Designing a minibinder against a PaaI family thioesterase

The target is a PaaI family thioesterase from a Chloroflexota bacterium.

Target sequence: MSEPDLETRLAFVREFAQTSPYYKSMGMTLAEVGDGHAVLRLEIQAQHLNADGILHGGVLPAIADGAMGNALRTIRGEGSQVFTAEVNLQFLRPVTGGTLLADGRVVQSGRRLSFAEAEIRDEASGKVYARATGVFIIEAK

Starting binder: QTLAAQLVEIFDLADDDEDFEADLKKVVEAYRVYYRYEAAIEAAKEREDYGEDSEEGAEALLKIAEEAKEESEELLKKLRKKVERKKKKKQ

Nothing here was measured experimentally; every structure and binding effect is a computational prediction.

We begin with L7V and Y35F. The binder's L7, in helix 1, rests on target F115, while its Y35, in helix 2, lies against T133 and hydrogen bonds to Q90. What does this pair do to predicted affinity? It lowers it, and we keep the starting binder as our working design. The variant has no reliable placement on the target. Valine has less reach and phenylalanine lacks the hydroxyl, so either could be responsible.

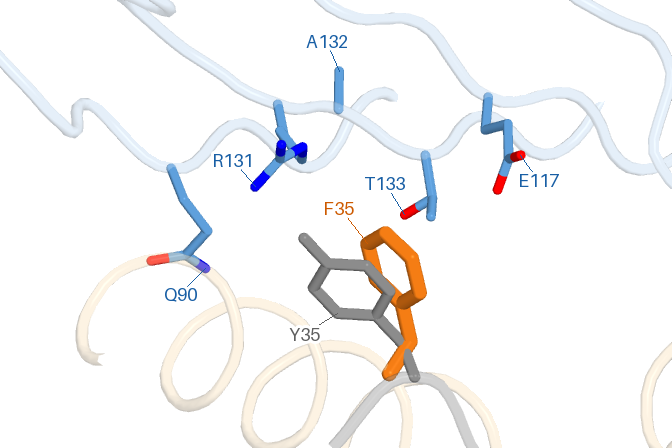
Y35F near target Q90 and T133, with the old side chain gray, the new one orange and target residues blue. Throughout, dashed lines are the polar contacts of just the one model drawn; the discussion ignores those that don't recur across predictions.

Next come F11I and D15N. F11, in helix 1, touches target L113 and I137, and the loop residue D15 forms salt bridges with target R111 and R112. If we swap these in, does the modelled binder hold on any differently? Yes, it loses hold, and we drop both. Its position becomes uncertain, perhaps through the loss of a broad ring, a negative charge, or both.

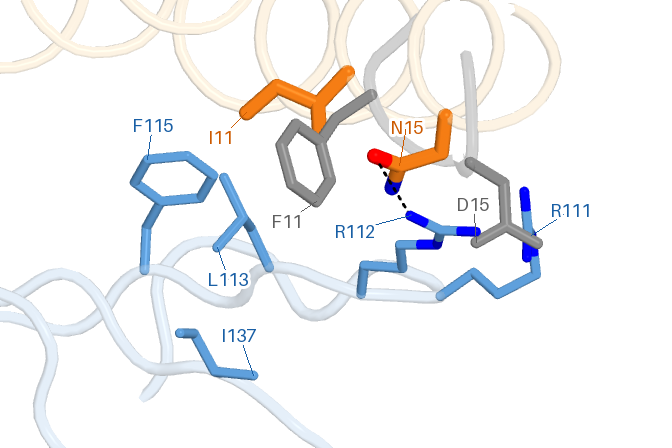
F11I and D15N with target R111, R112, L113 and I137.

Now take Y31F and I41S, both in helix 2. Y31 lies on target F115 and T133, whereas I41 has no lasting contact. Is this likely to strengthen binding? No, it is predicted to be about neutral, so the working design stays. F31 keeps the same neighbours and adds target V135, while S41 remains out of contact. The hydroxyl at 31 seems dispensable here.

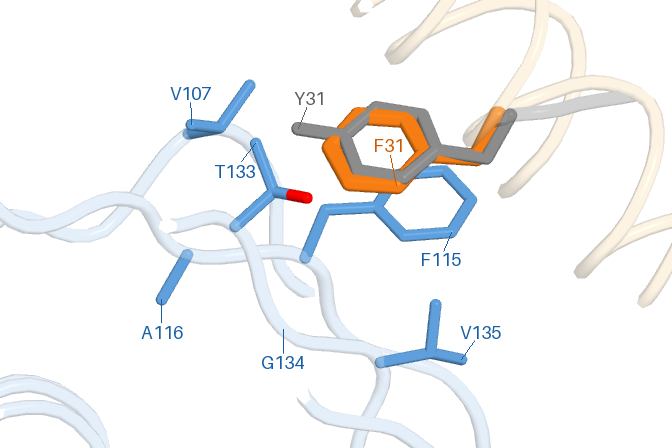
Y31F among target F115, T133 and V135.

Consider V8Y with D17E. V8, in helix 1, nestles among target Q108, G110, L113 and F115, and D17, in the loop, pairs with target R112. Tell me, what happens to computed affinity? It falls, and neither substitution stays. No trustworthy pose emerges. Tyrosine may be too large for valine's niche, though the longer acid at 17 could also contribute.

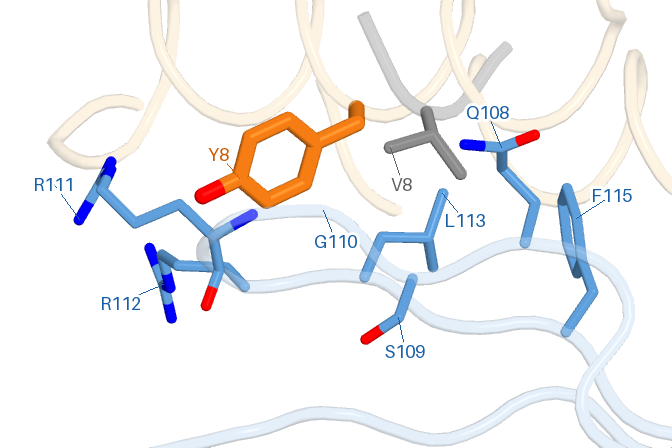
V8Y, laid onto the earlier pose, near target Q108, G110, L113 and F115.

This round brings D12N and L24F. D12, in helix 1, hydrogen bonds to the backbone of target R111 and R112; L24, in helix 2, touches target A85. Does the predicted grip change? Yes, it loosens, and we discard the pair. The binder has no clear seat. Asparagine generally accepts backbone hydrogen bonds less strongly than aspartate, and a ring at 24 may crowd the surface.

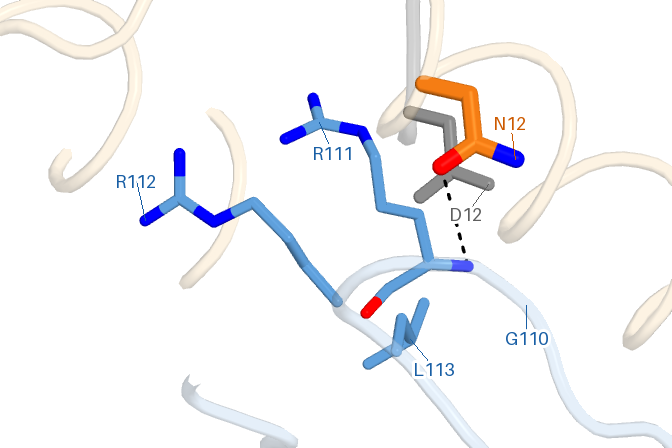
D12N beside target G110, R111 and R112.

We try A5L and F11Y in helix 1, where A5 meets target Q108 and F11 meets L113 and I137. Are they likely to strengthen binding? No, they probably weaken it, so we leave them behind. With no dependable pose, we can only suspect that leucine is too bulky or that a hydroxyl suits those oily neighbours poorly.

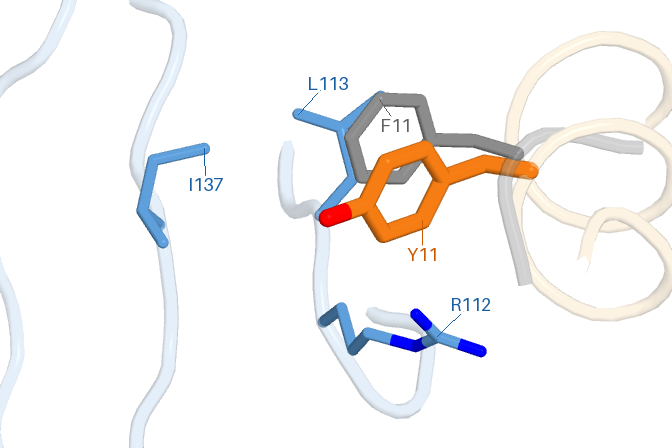
F11Y with target R112, L113 and I137.

Stay in that helix for A4G and A5M. A4 touches target F115, and A5 touches Q108. What do they do to predicted affinity? They reduce it, and the starting binder remains our working design. The docking is unresolved. Glycine removes a methyl group and tends to loosen helices, while methionine asks for more room at 5.

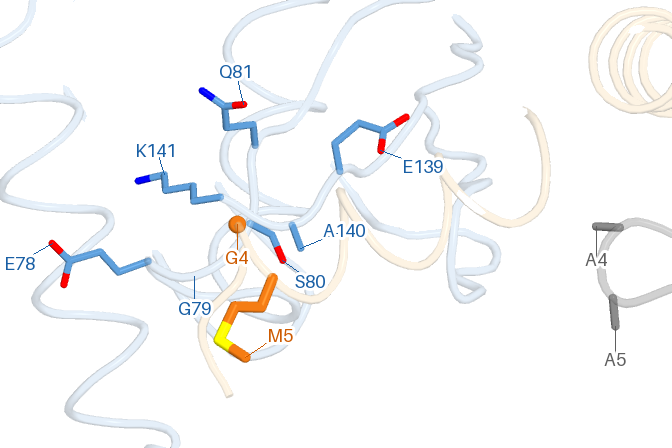
A4G and A5M, laid onto the earlier pose, with target E78 to Q81 and E139 to K141.

Now combine D15G with Y31F. Recall that D15 pairs with target R111 and R112, and Y31 lies on F115 and T133. Does the modelled binder hold on differently? Yes, it holds on better, and this becomes the working design. The pose shifts: G15 hydrogen bonds to target R112 through its own backbone, and F31 sits on F115. Binder D16 replaces D17 as R112's salt bridge partner, F11 reaches R112, D12 reaches G110, and F20 leaves R112 and I137. Glycine may let the loop rearrange, but the gain could need both substitutions.

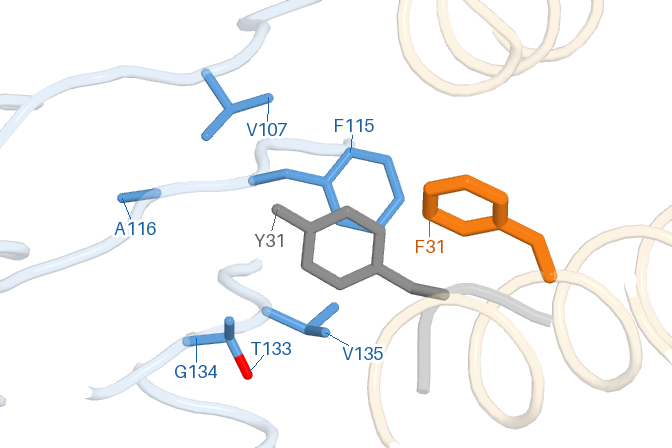
Y31F with target F115, T133 and V135.

Next are L13K and E46M. L13, in helix 1, has no regular partner. E46, in helix 2, now forms a salt bridge with target R131 and a backbone hydrogen bond to R93. Is stronger binding likely? No, weaker binding is predicted, and we keep neither. The variant cannot be placed with confidence. Methionine cannot pair with arginine's charge, a plausible cause, though K13 may matter too.

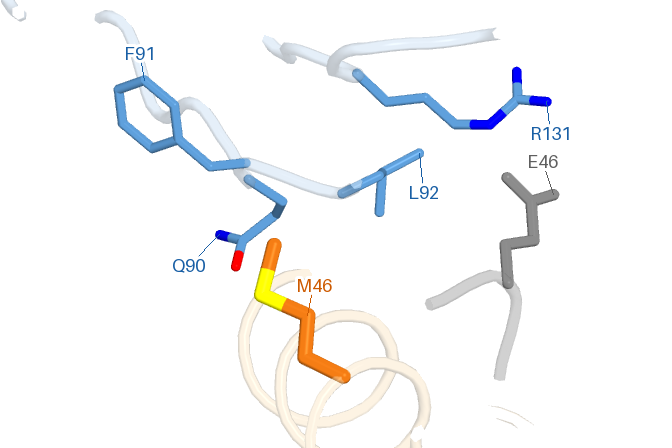
E46M, laid onto the earlier pose, near target L92 and R131.

Take Y35H and A40V in helix 2. Y35 currently lies on target F115 and T133 and hydrogen bonds to the backbone of A116; A40 grazes Q90. Tell me, where does computed affinity go? Sharply down, so both are dropped. No convincing complex forms in the model. Histidine may be too short to replace tyrosine, and branched valine is less comfortable in a helix than alanine.

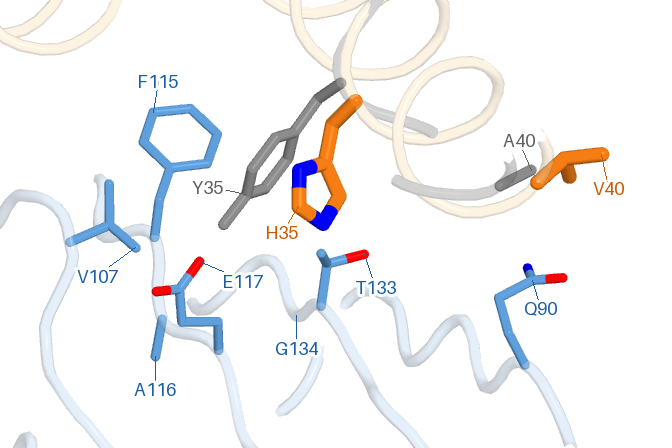
Y35H and A40V, laid onto the earlier pose, with target Q90, F115, A116 and T133.

Now pair L7R with Y35F. L7 touches target L113 and F115, and Y35 has the contacts just described. Does the predicted hold change? Yes, it is much weaker, and the working design stands. The pose is again uncertain. Arginine brings charge to a hydrophobic patch, and phenylalanine gives up the hydroxyl. Every replacement of Y35 has lost ground, though always alongside another substitution.

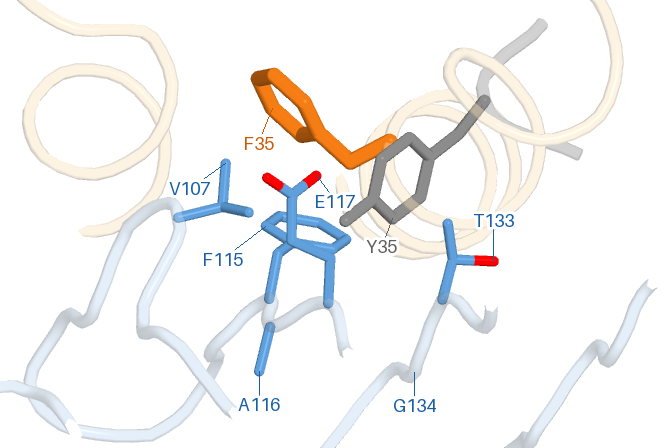
Y35F, laid onto the earlier pose, near target F115, A116 and T133.

Here is V28L on its own. V28, in helix 2, only brushes target L113. Is leucine likely to strengthen binding? Yes, the prediction improves, and we carry it forward. L28 settles against target L113 and F115, although binder F11 loses touch with R112. The gain belongs to this substitution, probably because the longer hydrophobic side chain fills a gap that valine left.

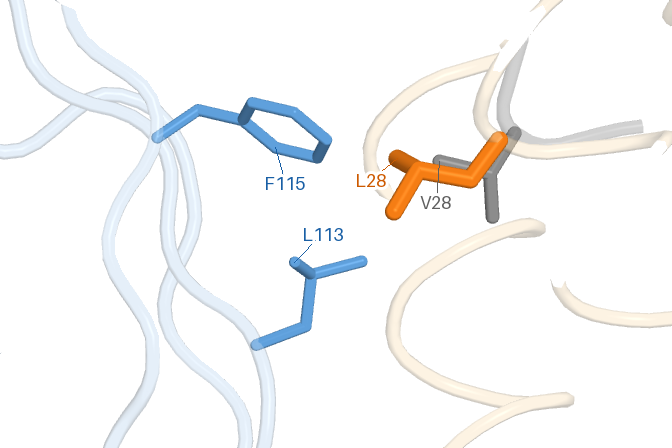
V28L against target L113 and F115.

Next we have V8I and G15N. V8 contacts target Q108 and F115, and G15 lightly touches R112. What happens to predicted affinity? It drops steeply, and we set both aside. The binder finds no assured position. Even an extra methyl group may crowd position 8, or the loop may need glycine's freedom.

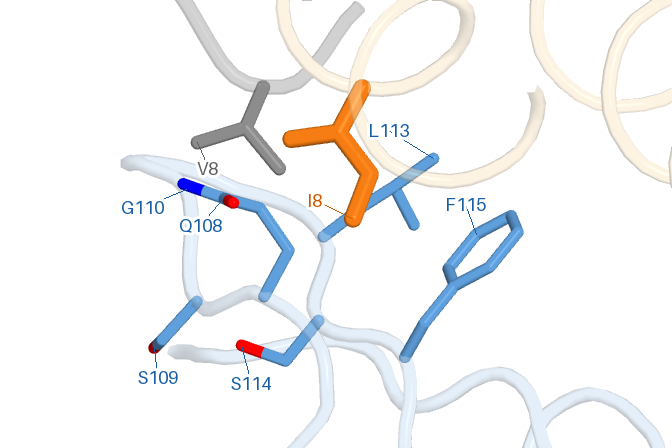
V8I near target Q108, L113 and F115.

Suppose we restore the original residues with L28V and F31Y. L28 covers target L113 and F115, and F31 rests on F115. Does the modelled binder hold on any differently? Yes, far less well, so L28 and F31 stay. No reliable pose remains. Losing leucine's reach probably contributes, and the hydroxyl may fit poorly after the shift. This variant differs from the start only by D15G, which suggests that glycine alone is not enough.

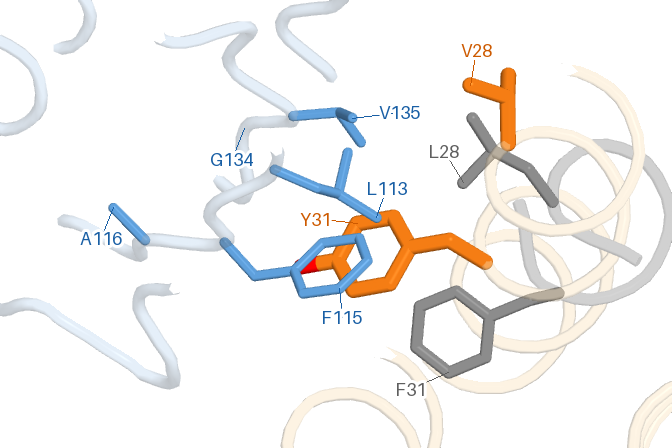
L28V and F31Y, laid onto the earlier pose, with target L113, F115 and V135.

Consider A4P and R32M. A4 touches target F115, and R32, in helix 2, forms a salt bridge with target E86. Are they likely to strengthen binding? Yes, likely, and both join the working design. P4 still touches F115, while M32 lies against E86 and V135. Binder D16 gains a salt bridge to R111, Y35 moves its hydrogen bond from A116 to E117, and L7 leaves L113. Methionine may suit the hydrophobic V135, and proline is often tolerated in a helix's first turn, but we cannot divide the credit.

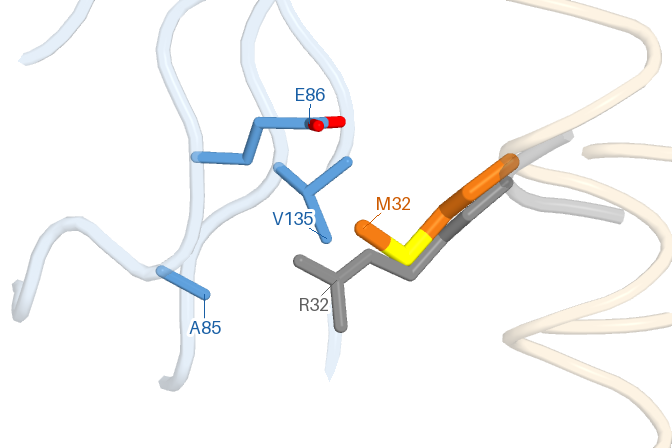
R32M with target A85, E86 and V135.

Now come A40K and E42K in helix 2. A40 skims target Q90, and E42 has no persistent contact. Tell me, what do they do to computed affinity? They raise it, and we adopt both. K40 still only skims Q90 and K42 has no steady partner, although binder R36 now meets target E86. The contacts at the substituted positions do not explain the gain.

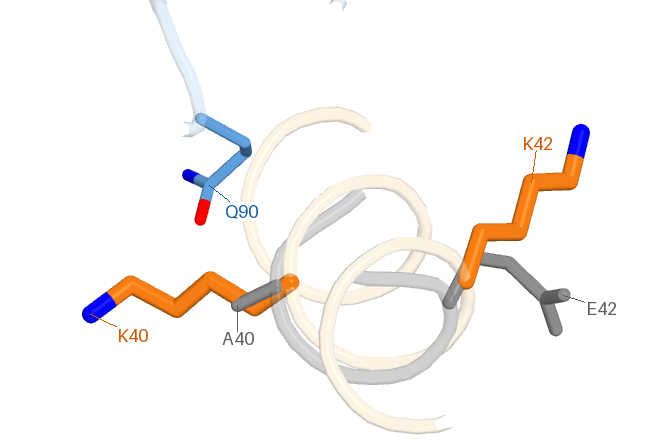
A40K and E42K with target Q90.

Try D12A with A43R. D12 leans on target R111 and hydrogen bonds to it through both side chain and backbone; A43, in helix 2, sits against Q90. Does the predicted grip change? Yes, it weakens greatly, and we keep neither. The placement becomes doubtful. Alanine cannot make aspartate's side-chain hydrogen bond, and arginine may not fit where alanine did.

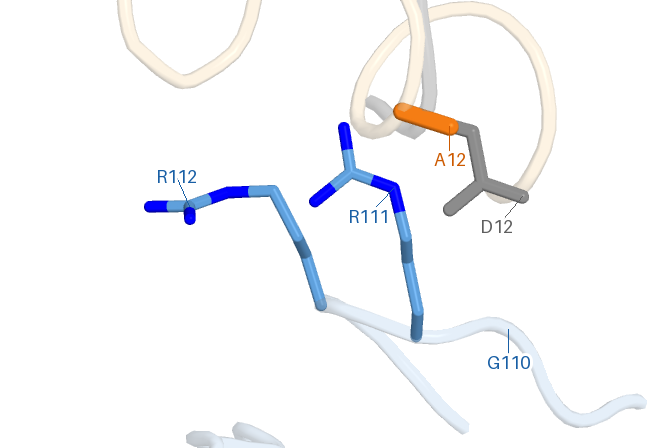
D12A beside target G110, R111 and R112.

What about A5E and E46D? A5 touches target Q108, while E46 lies along L92 and R131, pairs with R131's charge and makes a backbone hydrogen bond to R93. Is stronger binding likely? No, it is predicted to be much weaker, and both are dropped. E5 still touches Q108. D46 keeps the polar contacts and adds a salt bridge to R93, but no longer packs against L92 or R131, and binder R36 loses its packing with E86. Glutamate's length may matter as well as its charge, although E5 could share the blame.

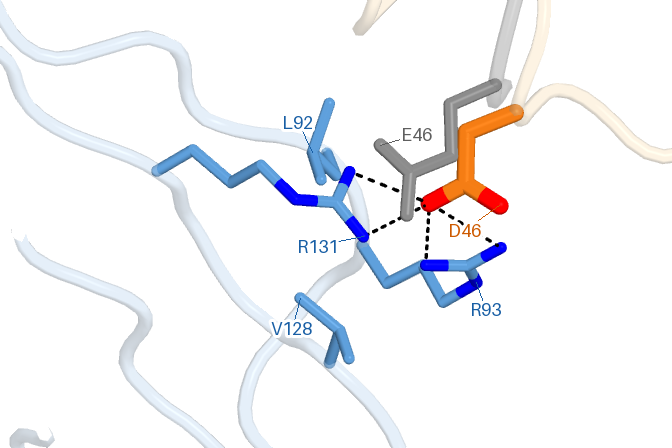
E46D among target L92, R93 and R131.

Take L28H and K40N. L28 rests on target L113 and F115, and K40 just reaches Q90. What becomes of predicted affinity? It falls a long way, and the working design is unchanged. N40 gains a hydrogen bond and closer contact with Q90, but H28 leaves F115 and hardly meets L113. Binder P4, V8 and M32 also lose contact with F115, S109 and E86, respectively. Polar histidine probably suits the hydrophobic patch poorly, and the new hydrogen bond does not rescue the pair.

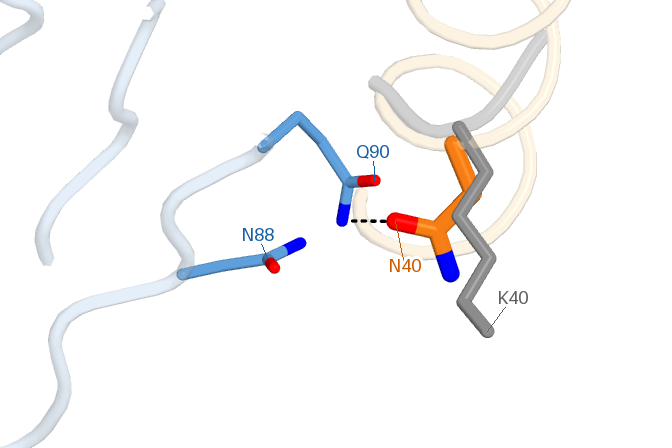
K40N with target N88 and Q90.

The best design overall carries A4P, D15G, V28L, Y31F, R32M, A40K and E42K. It is predicted to bind far better than the start, with a confidently modelled interface.

Final binder: QTLPAQLVEIFDLAGDDEDFEADLKKVLEAFMVYYRYEAKIKAAKEREDYGEDSEEGAEALLKIAEEAKEESEELLKKLRKKVERKKKKKQ

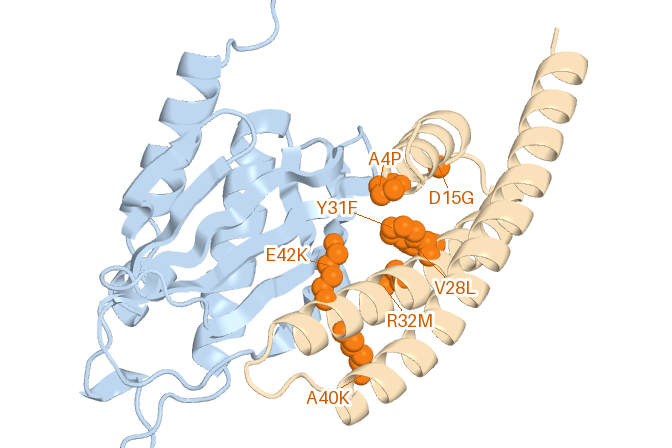
The final complex, with the target pale blue, the binder pale orange and side chains that differ from the start as orange spheres.

So what does this target want? The predictions favor hydrophobic cover over its strand residues L113 and F115, supplied by binder P4, L7, V8, F11, L28 and F31. Leucine at 28 is the clearest lesson, since it was tested alone; the other preferences come from paired substitutions and are less certain. Nearby, the models favor methionine at 32 against target V135, tyrosine at 35 for both packing and hydrogen bonding, and small side chains at 5 and 43.

At the target's loops, they favor aspartate at binder 12 for the R111 backbone, glycine at 15 beside the D16 that pairs with R112, and glutamate at 46 to reach L92 and R131. Binder R36 supplies a positive partner for target E86, and the lysines at 40 and 42 are favored together for unclear reasons.

The predictions argue against enlarging positions 5 and 8, putting polar or charged groups on the hydrophobic patch, and removing the acids at 12 and 46. They also warn against giving up close packing for an extra hydrogen bond or salt bridge.